Fitting a Minibinder to a Helical Surface of Cas4

A protein surface that mixes greasy side chains with polar and charged ones poses a double problem: a binder must cover the first kind while leaving the second with partners or with water. The target here, the CRISPR-associated exonuclease Cas4 from Candidatus Marsarchaeota, presents such a surface, built mostly from helices.

Target sequence, possibly one domain of the protein: MLKQFRGYNMVLEGPTVSVGYIVECAARTLGFTSEDPVKRAIGRIIHERVERELKSSSRVFGKIASIEMLYESENLGLRGVPDIVLSDGTPVEIKSGEVPKQGVYFLHQLQVCLYALLLEDVLEWDIDRGYVYYTRTREKKDVKLGEELRIKSLKTLRTAKKLKTQEEVYQV

Starting 63-residue minibinder: VDVEKLVESALSPEARMAAYYMILAPDLFGDDDDDDEDSPRLLRKAQKRFLKKYKKAQKRAKR

Here is the predicted structure of the unmutated complex.
């Protein structure tokens, strides 16, 4: 049976995958390497501190609905744990690494868009943007969730499901 | 290179994964609005890398 998501003509059959898995597949394709375990641990510490700071103050982001909460969608076959979800459903991702000269790195845009698609399905309302918060500059950057980015995100999700299926067979 | 034919011709899950990564590459790099002016070069490099893995996996599977 052909499954369509929100008027997109796209088949999303296959195993449920996490946003993290999809981003890892995309990163591997783009030629990025795994981070040093020490750098990962430091990043988590910074990340947790920034989350506490943002939770205690409404100056940067308005009202927060959740922090590090699991969301799952059977329709998409997608699950994920967004860093922050605002009361209007807007996803926020905190990034402690290198900051681009302008805008938001594409991989970060992809991640935020996948969370937005997930949240739109789970919450049953439209989300027109997401945010990336770069800790080094303390800058809140908008990610406009336009049609092109949404289509790329769904295509990436579709291919990630096929990759996941092959990984399960290969490792058996 | 017709990546869909590579998927259809894959003799192993390893080869099929390599072909799927070659499908994923243009989805990620193939937009004129990319924020990296090196995207066409990086796309070709990524595709060459996964094609090499595909051929190696096909050779291994032919035994």
């Amino acid at each position: 049976m052909l499954k369509q998501f929100r008027g997109y003509n796209m088949v999303l059959e296959g195993p449920t995958v996490s946003v993290g898995y999809i981003v890892e597949c995309a990163a591997r394709t783009l030629g990025f390497t795994s981070e040093d375990p020490v750098k990962r641990a430091i990043g988590r510490i910074i990340h947790e501190r920034v989350e506490r700071e943002l939770k205690s103050s409404s100056r940067v982001f308005g009202k927060i609905a959740s922090i590090e909460m699991l969301y799952e969608s059977e329709n998409l076959g997608l699950r994920g744990v967004p860093d922050i979800v605002l009361s209007d459903g807007t996803p926020v991702e905190i990034k402690s690494g290198e900051v681009p000269k302008q805008g938001v790195y594409f991989l970060h845009q992809l991640q935020v868009c996948l969370y937005a698609l997930l949240l739109e399905d789970v919450l049953e309302w439209d989300i027109d943007r997401g945010y990336v918060y770069y800790t080094r500059t303390r800058e809140k950057k908008d990610v406009k969730l336009g049609e092109e980015l949404r289509i790329k995100s769904l295509k990436t999700l579709r291919t990630a499901k096929k990759l996941k299926t092959q990984e399960e067979v290969y490792q058996v | 290179v017709d990546v869909e034919k590579l998927v259809e011709s894959a003799l192993s899950p390893e080869a099929r994964m390599a072909a799927y990564y070659m499908i994923l590459a243009p989805d990620l790099f193939g937009d004129d609005d990319d924020d990296d002016e090196d995207s066409p070069r990086l796309l070709r490099k990524a595709q060459k890398r996964f094609l090499k893995k595909y051929k190696k996996a096909q050779k291994r599977a032919k035994r």

All structures and outcomes described here are computed, not measured. The binder lays its second helix, from Pro13 to Phe29, along the site, while Arg49 and Phe50 reach in from its third. Each variant is compared with the baseline, the best design so far.

The first variant changes binder proline 13 to histidine, glutamate 14 to aspartate and leucine 28 to isoleucine. Its interaction with the target is predicted to be weakened. In the baseline, Pro13 and Glu14 rest on target Tyr170, and Leu28 nestles among target Ala26, Thr29, Leu30 and Phe106. The variant has no reliable pose. Isoleucine branches nearer the backbone and may fit poorly, but the swaps cannot be judged separately.

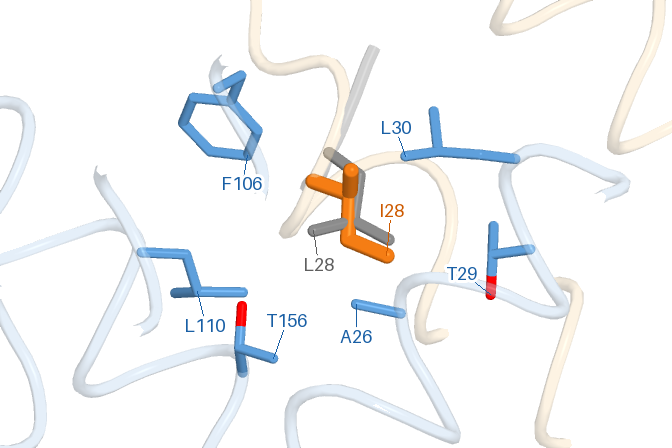
Leucine 28 to isoleucine near target Ala26, Thr29, Leu30 and Phe106, with the old side chain gray, the new one orange and the target's residues blue. These views use one predicted model apiece and draw its polar contacts as dashes; some don't hold up in repeat predictions, and the text doesn't count them.

Changing glutamate 14 to glutamine is expected to lower binding sharply. Binder Glu14 lies against target Tyr170, and with glutamine the complex becomes uncertain. The two side chains are nearly the same size, which suggests that the charge matters, although the contact with tyrosine does not explain why.

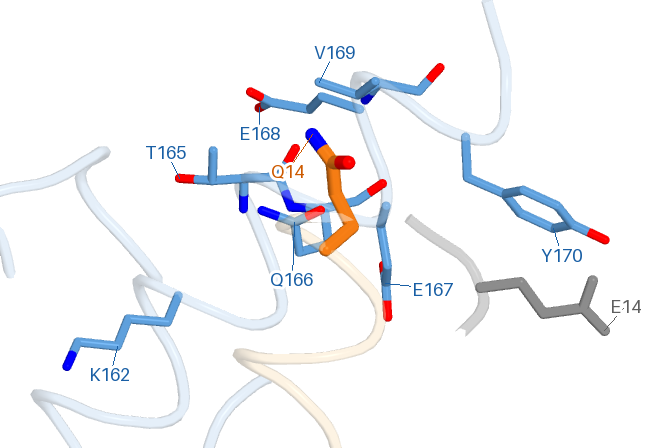
Glutamate 14 to glutamine, laid onto the baseline pose near target Tyr170.

As a variant of the baseline, phenylalanine 50 to glutamate is a much weaker binder in the prediction. The binder's ring covers target Thr29, whereas the variant finds no dependable placement. A carboxylate is costly to remove from water and is probably a poor substitute for that nonpolar cover.

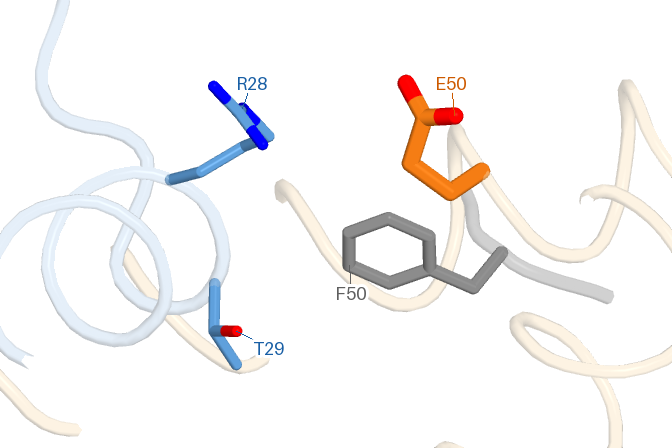
Phenylalanine 50 to glutamate, laid onto the baseline pose beside target Arg28 and Thr29.

With tyrosine 20 to glutamate, tyrosine 21 to methionine and aspartate 31 to asparagine, the modelled interaction is greatly weakened. Binder Tyr20 lies across target Lys162, Leu163 and Gln166, while Tyr21 touches target Cys25 and Leu163 and hydrogen-bonds to target Arg28. No convincing complex remains. Losing both rings is a plausible cause, though the loop swap is not tested alone.

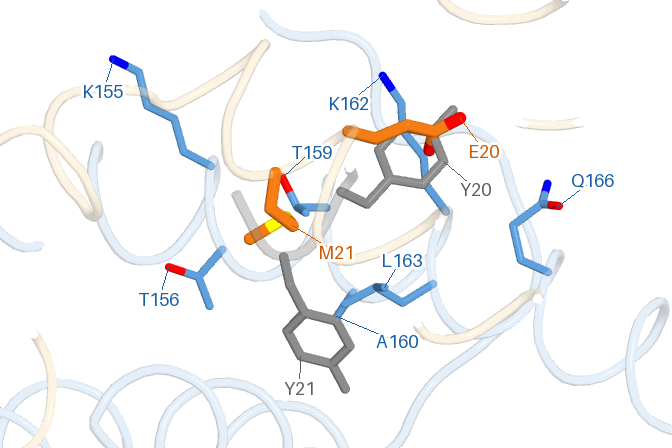
Tyrosine 20 to glutamate and tyrosine 21 to methionine, laid onto the baseline pose near target Thr159, Lys162, Leu163 and Gln166.

Introducing aspartate 31 to glycine is predicted to raise binding. Binder Asp31, in the loop after the second helix, grazes target Glu148, whereas glycine makes no lasting contact. The gain may come from removing a negative charge near another, or from letting the loop bend more freely. This variant becomes the baseline.

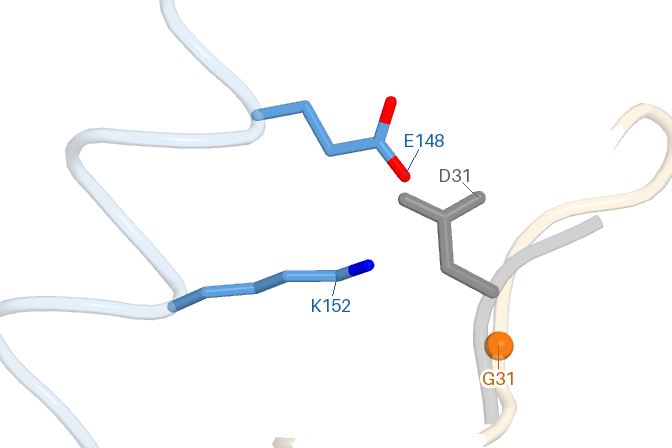
Aspartate 31 to glycine near target Glu148 and Lys152.

Tyrosine 20 to leucine makes a weaker predicted binder. Leucine still touches target Lys162 and Leu163 but no longer reaches Gln166. That target glutamine also loses its contact with binder Pro13 and its hydrogen bond with binder Arg16. The larger tyrosine thus seems to support its neighbors' interactions as well as its own.

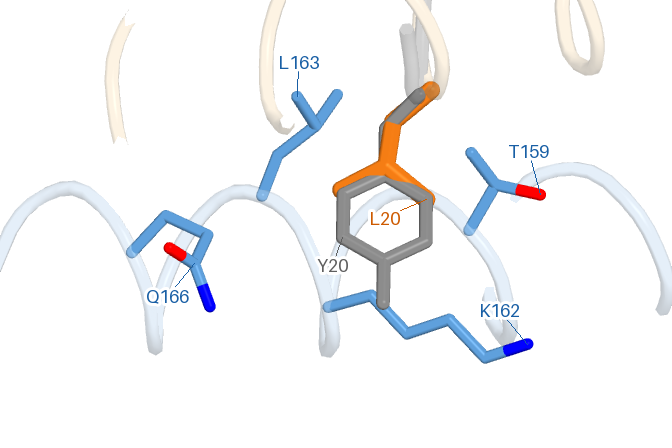
Tyrosine 20 to leucine among target Thr159, Lys162, Leu163 and Gln166.

In the variant combining proline 13 to isoleucine, isoleucine 23 to valine and aspartate 35 to proline, the computed interaction is much weakened. In the baseline, binder Pro13 meets target Gln166, Val169 and Tyr170, Ile23 only brushes target Thr159, and Asp35 has no regular partner. The new pose is unreliable. Removing one proline and adding another could alter backbone shape, but no single swap can be blamed.

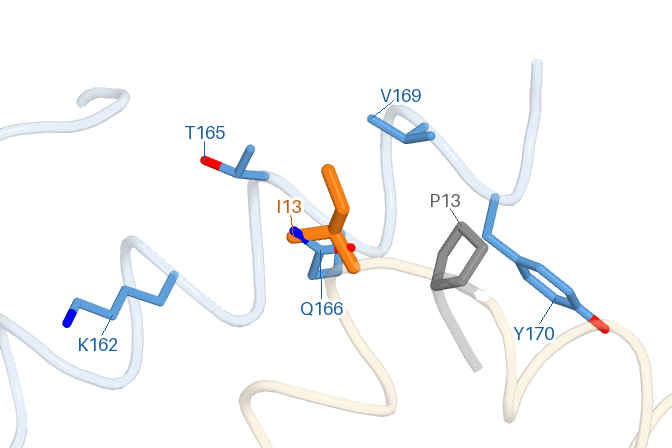
Proline 13 to isoleucine, laid onto the baseline pose near target Gln166, Val169 and Tyr170.

Introducing arginine 16 to histidine, leucine 24 to valine and phenylalanine 29 to leucine is expected to lower binding greatly. Binder Arg16 hydrogen-bonds to target Gln166, Leu24 sits against target Cys25, Thr156 and Thr159, and Phe29 covers target Leu30. Every replacement is smaller, so together they may leave gaps, though the complex is too uncertain to show them.

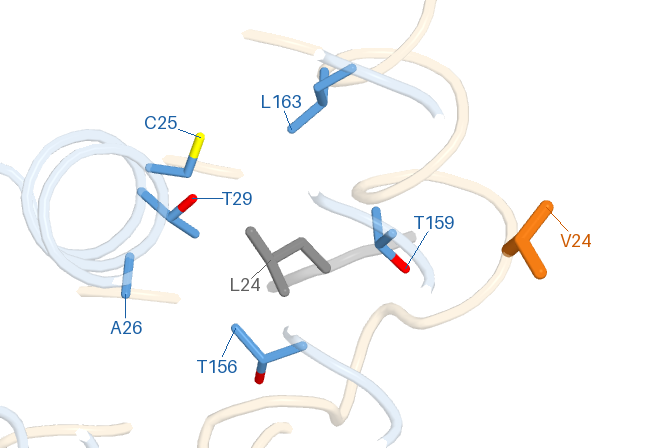
Leucine 24 to valine, laid onto the baseline pose near target Cys25, Thr156 and Thr159.

Proline 13 to valine, tyrosine 20 to phenylalanine and aspartate 32 to asparagine together give a far weaker modelled binder, with no clear pose. Binder Asp32 lies close to target Glu148, so neutralizing it should ease repulsion. Any such benefit may be outweighed by losing the proline beside target Tyr170 or the hydroxyl of the ring beside target Gln166.

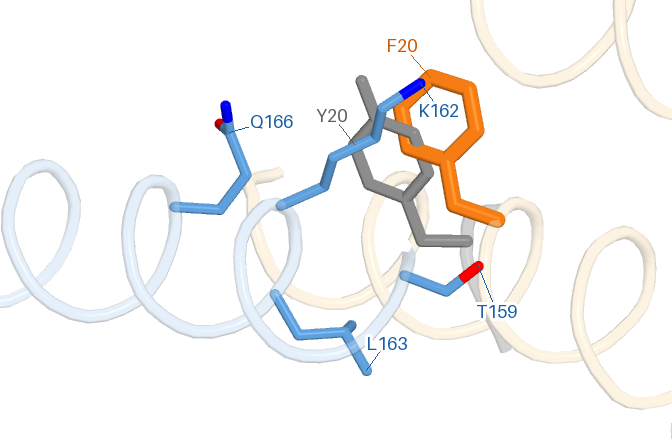
Tyrosine 20 to phenylalanine, laid onto the baseline pose near target Lys162, Leu163 and Gln166.

In the arginine 16 to glutamine variant, the predicted interaction is severely weakened. Binder Arg16 both leans on target Gln166 and hydrogen-bonds to it, and without it the placement becomes doubtful. Glutamine can also donate hydrogen bonds, so arginine's reach or charge is likely what counts.

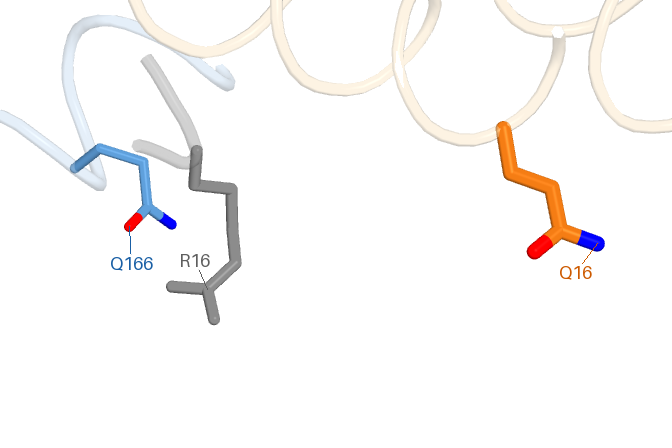
Arginine 16 to glutamine, laid onto the baseline pose beside target Gln166.

Changing serine 39 to asparagine is predicted to lower binding steeply. Binder Ser39 has no persistent contact with the target, yet the variant yields no trustworthy complex. The contacts do not explain this. Serine often caps the start of a helix, so an effect on the binder's own fold is possible.

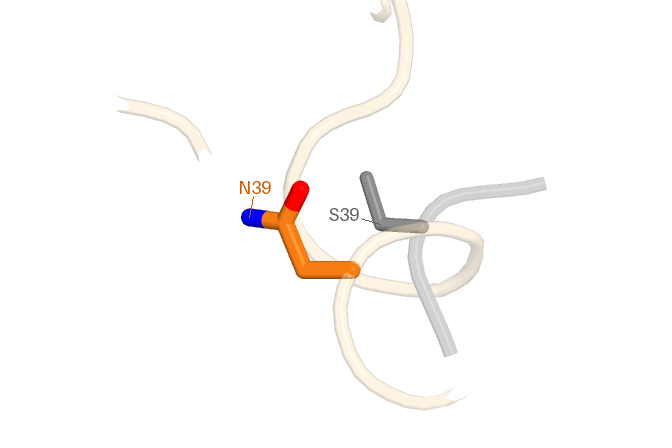
Serine 39 to asparagine, laid onto the baseline pose, with no target residue close enough to draw.

The variant carrying glutamate 14 to aspartate, aspartate 35 to glutamate and arginine 49 to lysine is computed to be a much weaker binder. Each swap keeps its charge, but the pose is no longer well defined. Aspartate may fall short of target Tyr170, and lysine may not reproduce the hydrogen bonds from binder Arg49 to the backbone of target Arg28 and Thr29.

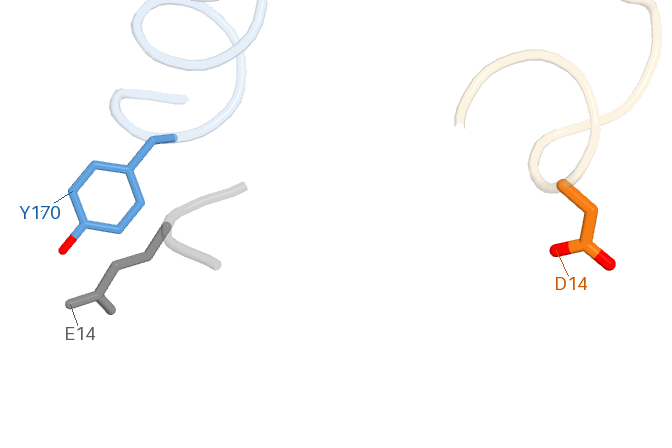
Glutamate 14 to aspartate, laid onto the baseline pose beside target Tyr170.

In the phenylalanine 29 to tyrosine variant, the modelled interaction is greatly weakened. Binder Phe29 makes a nonpolar contact with target Leu30, while tyrosine gives no settled arrangement. The only addition is a hydroxyl, which may lack room or a hydrogen-bonding partner.

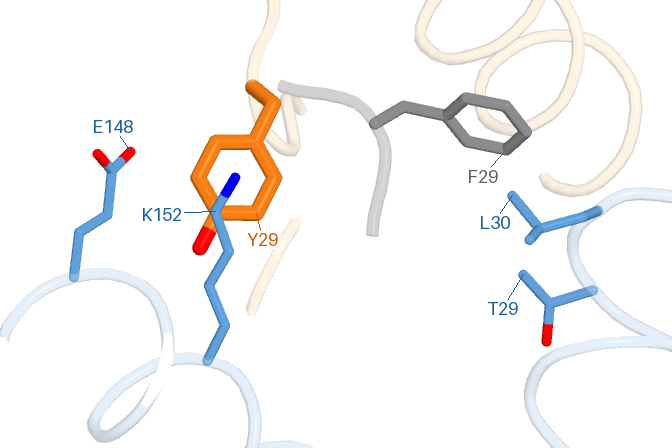
Phenylalanine 29 to tyrosine, laid onto the baseline pose near target Thr29, Leu30, Glu148 and Lys152.

Introducing leucine 24 to methionine, proline 40 to glutamine and glutamine 58 to glutamate is expected to raise binding. Methionine keeps leucine's contacts with target Cys25, Thr156 and Thr159 and also reaches Ala160, while binder Tyr20 gains a contact with target Thr159. A longer, flexible side chain plausibly fills this hollow better. Positions 40 and 58 have no steady target contact before or after, but could contribute through the third helix. All three swaps enter the baseline.

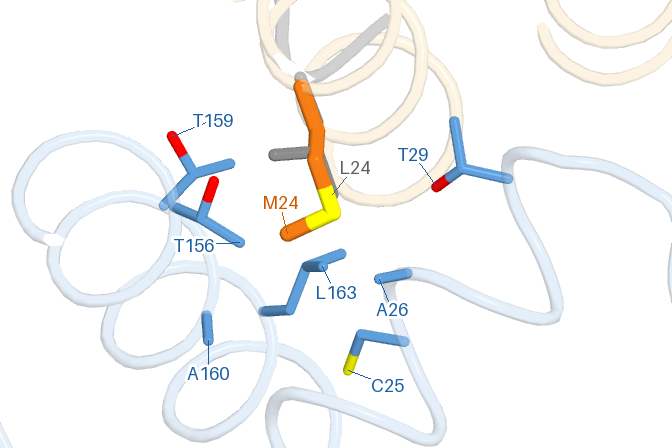
Leucine 24 to methionine among target Cys25, Thr156, Thr159 and Ala160.

As a variant of this new baseline, arginine 16 to glutamine is again a far weaker predicted binder. The arginine still hydrogen-bonds to target Gln166, and the swap again leaves no credible pose. The gains elsewhere apparently do not make this contact dispensable.

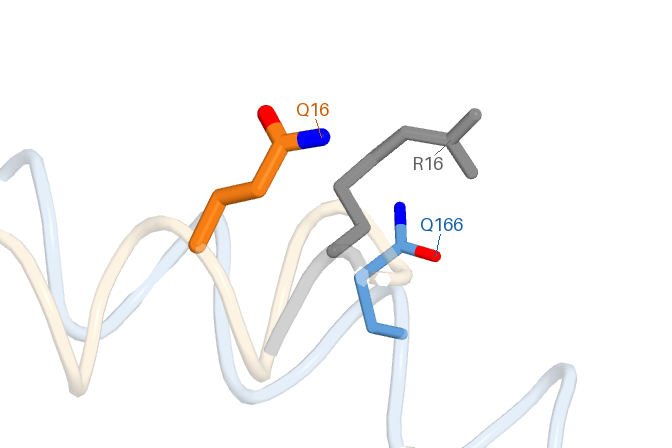
Arginine 16 to glutamine, laid onto the updated baseline pose beside target Gln166.

In the glutamate 14 to alanine variant, the computed interaction is much weakened, and the placement is uncertain. Alanine favors helices but offers little to lay against target Tyr170. Taken with the glutamine result, this suggests that the position needs both glutamate's length and its charge.

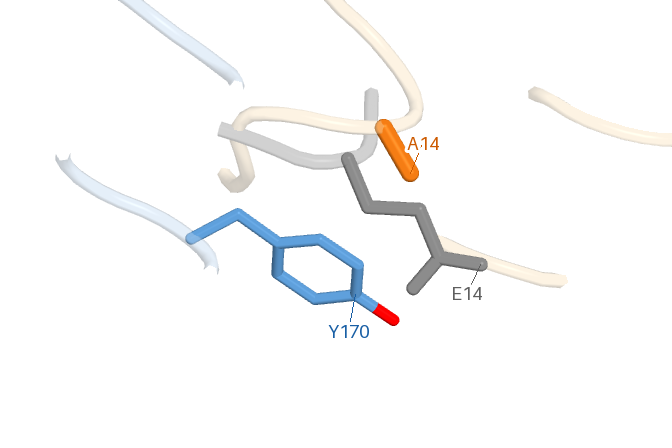
Glutamate 14 to alanine, laid onto the baseline pose beside target Tyr170.

The best design overall carries aspartate 31 to glycine, leucine 24 to methionine, proline 40 to glutamine and glutamine 58 to glutamate. It is predicted to bind far better than the starting design, with a confidently modelled interface.

Final sequence: VDVEKLVESALSPEARMAAYYMIMAPDLFGGDDDDDEDSQRLLRKAQKRFLKKYKKAEKRAKR

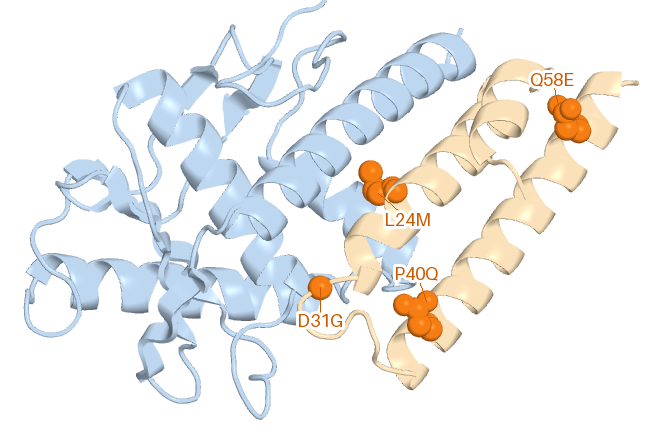
The whole final complex, with the target pale blue, the binder pale orange and the side chains that differ from the start as orange spheres.

For this target, the predictions favor a helix with a largely nonpolar face and specific polar anchors. At one end, binder Pro13 and Glu14 meet target Tyr170, and a long, charged Arg16 bonds to target Gln166. In the middle, binder Met17, Tyr20 and Tyr21 surround target Leu163, and a flexible Met24 reaches target Ala160. At the other end, binder Leu28, Phe29 and Phe50 provide nonpolar cover for target Thr29, Leu30 and Phe106, while binder Arg49 bonds to the backbone of target Thr29 and the backbone of binder Gly30 bonds to target Lys152.

Single swaps give the firmest guidance. They favor glycine over aspartate at binder position 31, near target Glu148, and argue against shortening or neutralizing Glu14, replacing Arg16 with glutamine, shrinking Tyr20 to leucine, adding a hydroxyl to Phe29 or putting a negative charge at position 50. Even Ser39, away from the interface, is predicted not to tolerate asparagine, so chemical similarity alone is a poor reason to expect a swap to be harmless.